Mutating a minibinder against a clostridial Se/S carrier-like protein

The target was a putative Se/S carrier protein-like domain-containing protein from Clostridia.

Target sequence: MENYYCIVTFHTTNHALNFEKAMKEKDIDVKLMPVPRQVSSSCGTAAQFPCSMKREIVNICGEKHIEIDEIHKIYQKESNSLLSKLFKASK

Starting binder sequence: GMPLSPDLRRKARKIARIYKQMDPQLSNTTVRRMYLDGDFVYVIMIDDAANMQARIKLDVRDVEAVN

A model of the two together, with the target as the first chain:
């Protein structure tokens, strides 16, 4: 299993708050967080969301006219699954 | 970040191809950038149609171990 998480960035803090409110109304678990250091964003607030729900979240934002900047999928260091793939036991 | 040596770049690109094979959300991504920062190689992959970017963090020792 890959070690990763997904965030969405926003142009303004108000966009982030509108996003959080809409997701709470839809019972979708999101968490406002500081933008990770490696991510460039004009607003310092991002929202973490379940990566599996990316399509649904994008659809909701379109329906409700909630503006988002970019989606980022961030993989942490995870050598076990990758090394297994590259060096899997001989068969 | 620092540019990768040609050998590290080759190895990191192999790893990126495996990530694309393993994760359906990366299937339409292409490598935009690779760089070294501290003990880590970063691979940035972009899917412009989905307005999405992926950042893969790899321990440089793991990259060096790739044949």
């Amino acid at each position: 299993m890959e070690n990763y998480y997904c965030i969405v960035t926003f142009h303004t803090t108000n966009h982030a708050l509108n996003f959080e409110k809409a997701m709470k109304e839809k019972d979708i678990d999101v968490k406002l967080m500081p933008v990770p250091r490696q991510v460039s964003s004009s607003c310092g607030t991002a929202a973490q969301f379940p990566c599996s729900m990316k399509r649904e979240i994008v659809n909701i934002c379109g329906e409700k006219h909630i503006e988002i900047d970019e989606i980022h999928k961030i993989y942490q260091k995870e050598s076990n699954s990758l090394l297994s793939k590259l060096f899997k036991a001989s068969k | 970040g620092m540019p990768l040596s040609p050998d590290l770049r080759r190895k990191a690109r192999k790893i990126a191809r495996i990530y694309k094979q393993m994760d359906p959300q990366l299937s339409n991504t292409t490598v935009r950038r690779m760089y070294l920062d501290g003990d880590f190689v970063y691979v940035i992959m972009i899917d412009d149609a989905a307005n999405m970017q992926a950042r893969i963090k790899l321990d440089v020792r793991d990259v060096e171990a790739v044949n």

All structures and changes in binding described here were predicted by computation, and none was measured.

Round 1 tried M22Y+Q53Y+A65I, and the model indicated greatly impaired binding. In the starting binder, Met22 in the first helix lay against target Lys85, and Ala65 in the second helix grazed target Phe87. Gln53, in the binder's third strand, paired its backbone with target Ile71 and Lys73 and rested on His72. The variant could not be placed reliably, so no single substitution could be blamed. The starting sequence remained the working design.

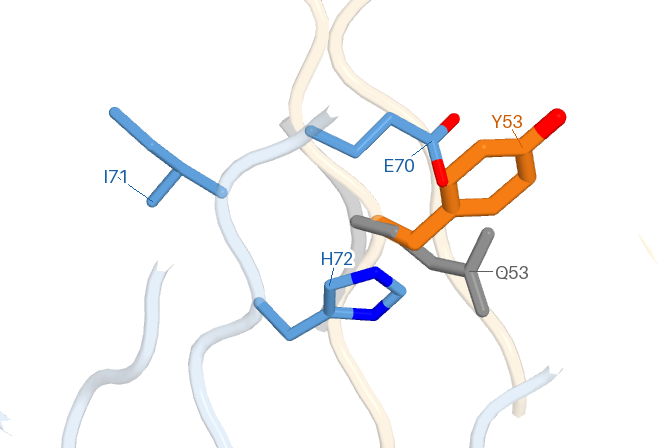
Q53Y overlaid on the earlier pose, with the old side chain gray, the new one orange, and target Glu70, Ile71 and His72 blue. Dashes in these pictures mark polar contacts in a single prediction; some don't hold up in repeat predictions, and the text doesn't count them.

Per the model, F40T+R55W in round 2 probably boosted affinity. In the binder's second strand, Thr40 kept the phenylalanine's contact with target Lys77 and added a hydrogen bond to it. In the third strand, Trp55 gave up the arginine's hydrogen bond to the backbone of target Gln38, but spread across Gln38, Val39 and Ile74 and hydrogen-bonded to His72. Binder Ile18 and Val66 also gained contact with target Phe87. Covering nonpolar surface plausibly helped, though neither mutation was tested alone. Both were carried forward.

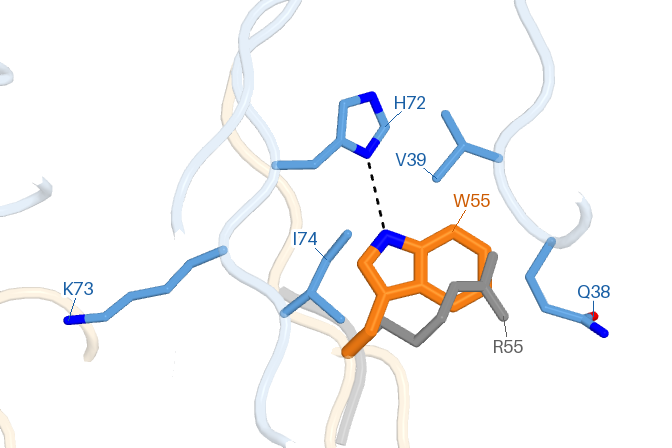
R55W with target Gln38, Val39, His72, Lys73 and Ile74.

In round 3, Y19L was predicted to weaken binding sharply. Tyr19, in the binder's first helix, had leaned on target Tyr75, and with leucine the model found no trustworthy arrangement of the complex. A smaller, branched side chain apparently could not replace the broad aromatic ring. Tyrosine stayed.

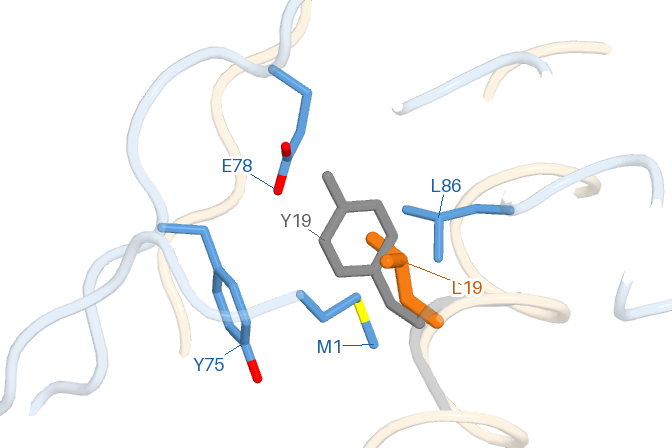
Y19L overlaid on the earlier pose, with target Met1, Tyr75, Glu78 and Leu86.

Following K57E in round 4, the modelled complex was more stable. Lys57, in the binder's third strand, had sat against target Lys77, bringing two positive charges together. Glutamate hydrogen-bonded to target Gln38, touched Gln76 and made backbone hydrogen bonds with Tyr75 and Lys77. Relieved repulsion and the new bonds likely outweighed a lost contact between binder Ile56 and target Tyr75. K57E joined the working design.

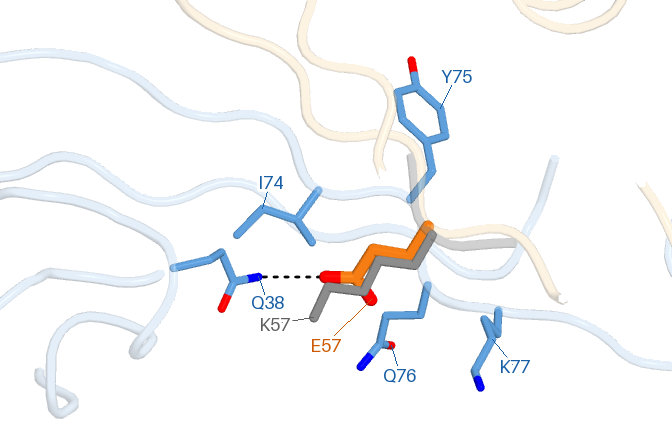
K57E with target Gln38, Tyr75, Gln76 and Lys77.

What Q53H did in round 5, basically, was leave predicted binding as it was. Histidine kept the backbone pairing and the contacts with target Glu70 and His72, but lost the hydrogen bond to Glu70, while binder Asp59 gained contact with target Lys77. That hydrogen bond therefore seemed dispensable. The mutation was not kept.

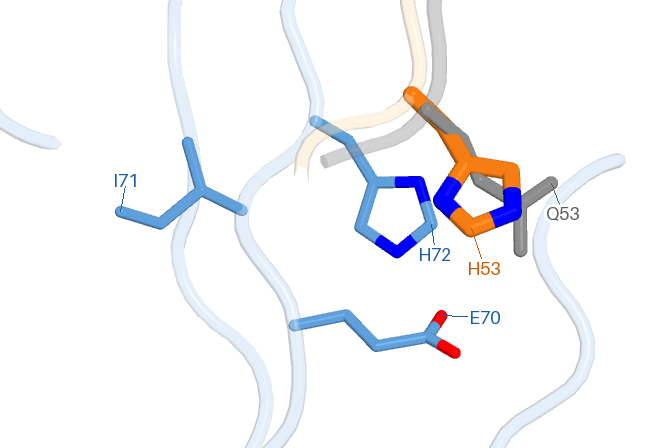
Q53H with target Glu70, Ile71 and His72.

For W55I in round 6, the model reported essentially unaltered binding. Isoleucine lost the tryptophan's contacts with target Val39 and His72 but still covered Gln38 and Ile74, and neighboring binder residues picked up contacts. A smaller hydrophobic side chain apparently served about as well here. Trp55 remained.

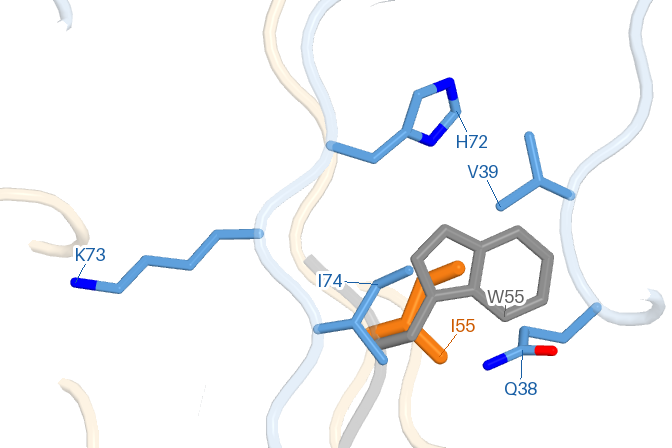
W55I with target Gln38, Val39, His72 and Ile74.

Round 7 brought M22E+Q25D+Q53N, which, per the model, probably raised affinity. Binder Glu22 kept the methionine's contact with target Leu82 and added a salt bridge to Lys85. In the following loop, Asp25 traded the glutamine's hydrogen bonds to target Cys51 and Lys73 for salt bridges with Lys54 and Lys73. Binder Asn53 preserved the backbone pairing and the hydrogen bond to target Glu70. Matching acids to the target's lysines was the likeliest explanation, although the mutations were not separated. All three were carried forward.

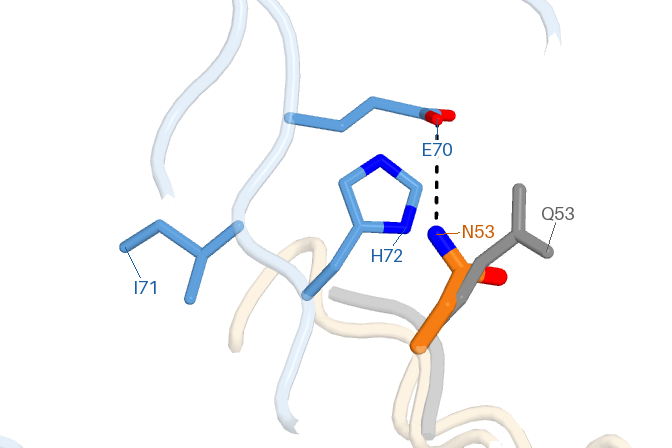
Q53N with target Glu70, Ile71 and His72.

In round 8, T40Q+M52Y+I56Y weakened computed binding severely. Binder Gln40 lost the threonine's hydrogen bond and only brushed target Lys77. In the binder's third strand, Tyr52 reached beyond target Ile71 to Lys54 and Lys73, and Tyr56 pressed on target Tyr75. Meanwhile, binder Tyr19 and Glu57 lost their hydrogen bonds to target Glu2 and Gln38, respectively. The added bulk may have disturbed the surrounding fit, but this round alone could not assign the cause. The set was dropped.

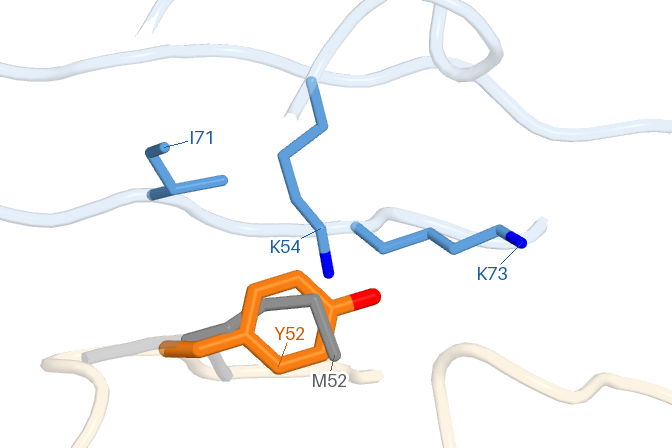
M52Y with target Lys54, Ile71 and Lys73.

After D23E in round 9, the complex was predicted to be about equally stable. Asp23, in the binder's loop, had formed a salt bridge with target Lys73 and a hydrogen bond with Tyr75. The longer glutamate kept the hydrogen bond and lay against target Tyr75 and Leu82, but the salt bridge and some third-strand contacts disappeared. Gains and losses may have cancelled. Asp23 stayed.

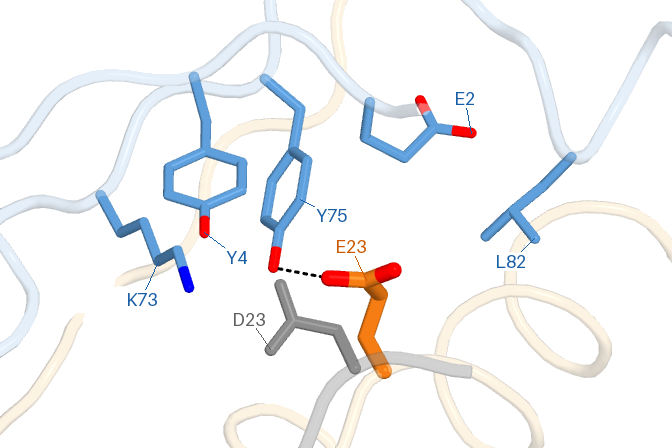
D23E with target Lys73, Tyr75 and Leu82.

The basic effect of N51I+E57W+L58D in round 10 was a large reduction in predicted binding. All three lay in the binder's third strand. Ile51 lost the asparagine's hydrogen bond to the backbone of target Asp69, and Trp57 lost the glutamate's bond to target Gln38. Asp58 gained a salt bridge with target Lys77, but replaced a leucine that had hardly met the target and may have supported the binder's own fold. Contacts from the first helix also suffered. The individual effects were unresolved, and none of the mutations was kept.

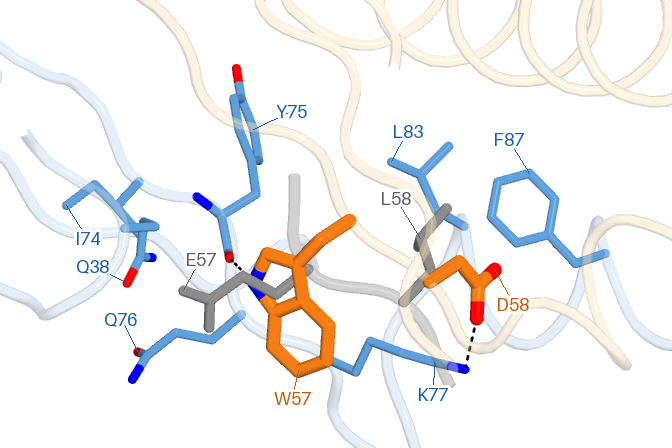
E57W+L58D with target Gln38, Tyr75, Gln76, Lys77 and Leu83.

Model output for I56Y alone, in round 11, showed greatly impaired binding. Tyrosine lay against target Tyr75, which isoleucine had only skimmed, yet binder Ile18 lost contact with target Leu82, as did binder Tyr19 with target Glu2. The larger ring probably displaced the first helix, and this mutation could have sufficed to explain round 8. A contact gained locally can cost more elsewhere. Ile56 stayed.

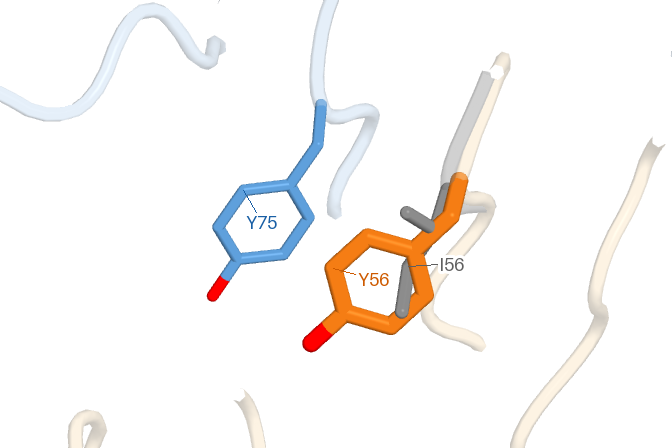
I56Y with target Tyr75.

According to the model, I46R in round 12 probably increased affinity. Ile46, in the binder's second strand, had made no consistent contact with the target. The long, positive arginine reached target Glu70 and formed a salt bridge, which likely explained the gain even though binder Tyr19 let go of target Glu2. I46R entered the working design.

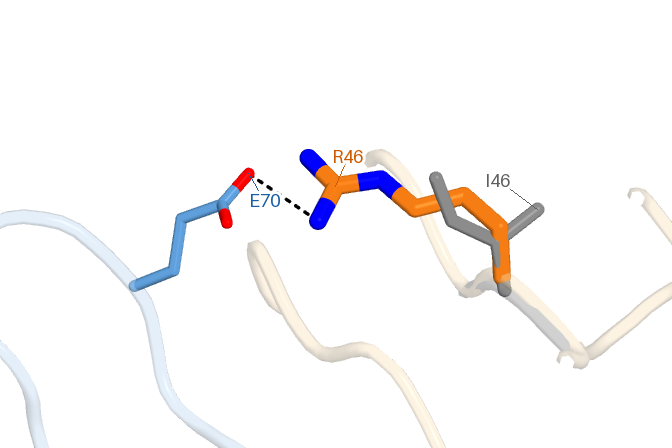
I46R with target Glu70.

In round 13, N51P+W55I left expected binding roughly unchanged. Proline, which has no backbone amide hydrogen, lost the asparagine's hydrogen bonds to target Asp69 and Ile71. Binder Ile55 again covered target Gln38 and Ile74, while binder Asp25 lost its salt bridge to target Lys54. The contacts did not explain why these losses cost so little. Neither mutation was adopted.

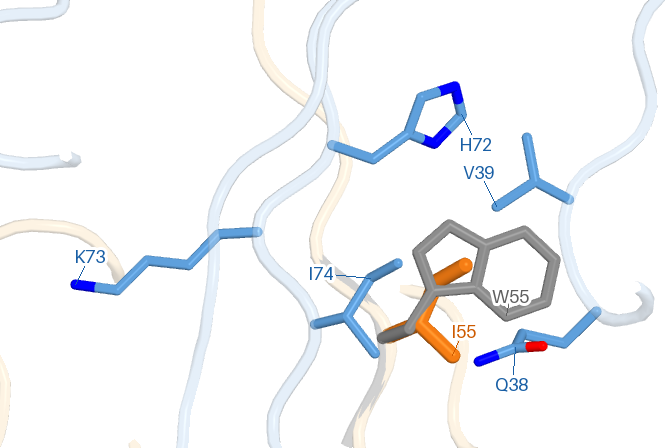
W55I with target Gln38, Val39, His72, Lys73 and Ile74.

Following I15V+L58M in round 14, the modelled complex was about as stable as before. In the binder's first helix, Ile15 had touched target Leu83 and Phe87, whereas valine met Leu86. Binder Met58, like leucine, scarcely reached the target. Both swaps preserved hydrophobic character, which may be why they were tolerated. The working design did not change.

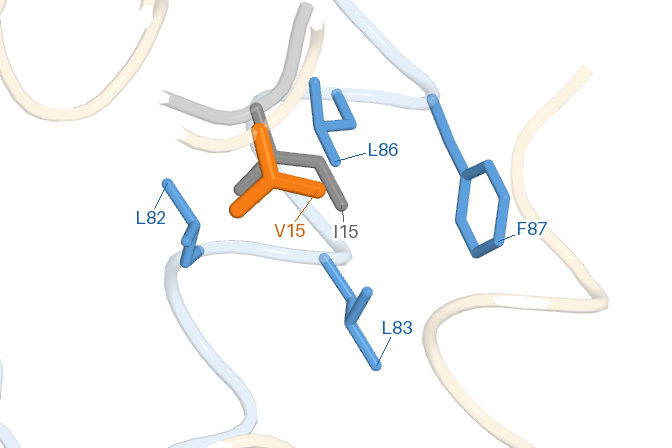
I15V with target Leu82, Leu83, Leu86 and Phe87.

What M52F did in round 15 was essentially leave predicted binding where it stood. Phenylalanine kept the methionine's contacts with target Lys54 and Ile71 and added Lys73. The site seemed to have room for a ring without rewarding it, and Met52 stayed.

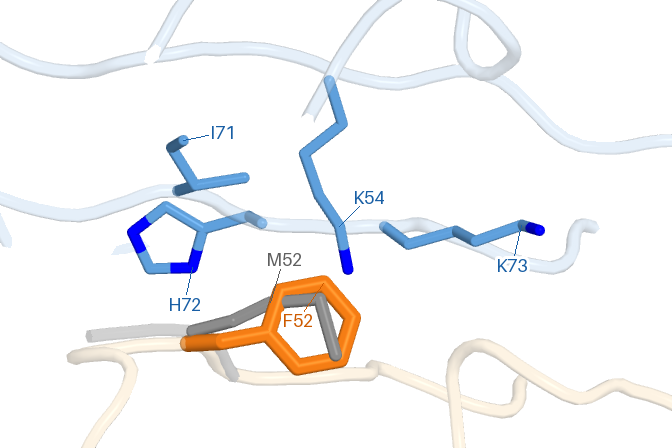
M52F with target Lys54, Ile71, His72 and Lys73.

For E57N in round 16, the model indicated little change in binding. Asparagine kept the hydrogen bond to target Gln38 and the backbone pairing with Tyr75, though not with Lys77, and binder Tyr19 gained a hydrogen bond to target Asn80. This suggested that the gain in round 4 owed more to removing lysine or bonding to target Gln38 than to negative charge itself. Glu57 was retained.

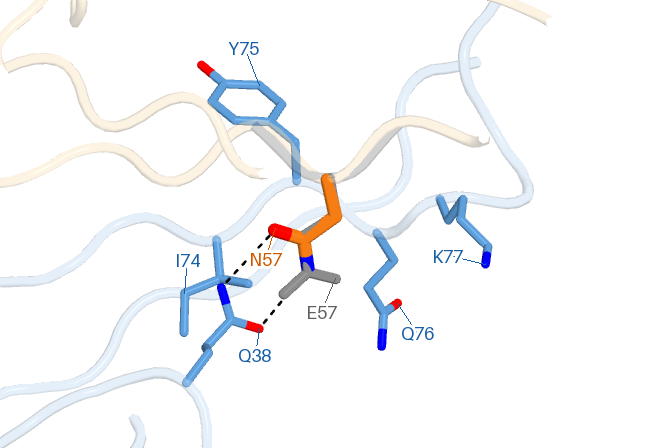
E57N with target Gln38, Tyr75, Gln76 and Lys77.

The best design overall was the working design from round 12, carrying M22E+Q25D+F40T+I46R+Q53N+R55W+K57E. It was predicted to bind far better than the starting binder, with a confidently modelled interface.

Final binder sequence: GMPLSPDLRRKARKIARIYKQEDPDLSNTTVRRMYLDGDTVYVIMRDDAANMNAWIELDVRDVEAVN

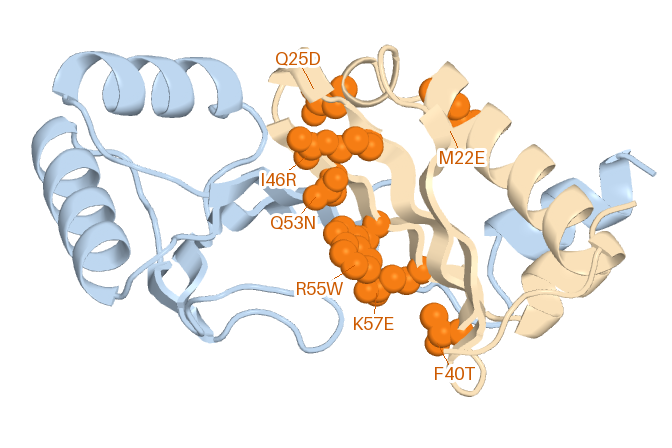
The whole final complex, with the target pale blue, the binder pale orange and side chains that differ from the start as orange spheres.

The predictions favored a binder whose third strand, at positions 51, 53, 55 and 57, paired with the target backbone from Ile71 to Lys77. On that strand, tryptophan or isoleucine suited position 55, over target Ile74, and glutamate or asparagine suited 57, beside target Gln38. Around it, they favored complementary charges: arginine at binder position 46 for target Glu70, and acids at 22, 23 and 25 near the target's lysines. Support for the acids at 22 and 25, like that for threonine at 40, came only from combined mutations. The binder's first helix contributed Tyr19 against target Tyr75 and hydrophobic residues at 15 and 18 against target Phe87.

Binder positions 51, 52 and 53 tolerated some variation without predicted gain. The clearest changes to avoid were leucine at 19, tyrosine at 56 and a return to lysine at 57, while the combinations M22Y+Q53Y+A65I and N51I+E57W+L58D were strongly disfavored as groups.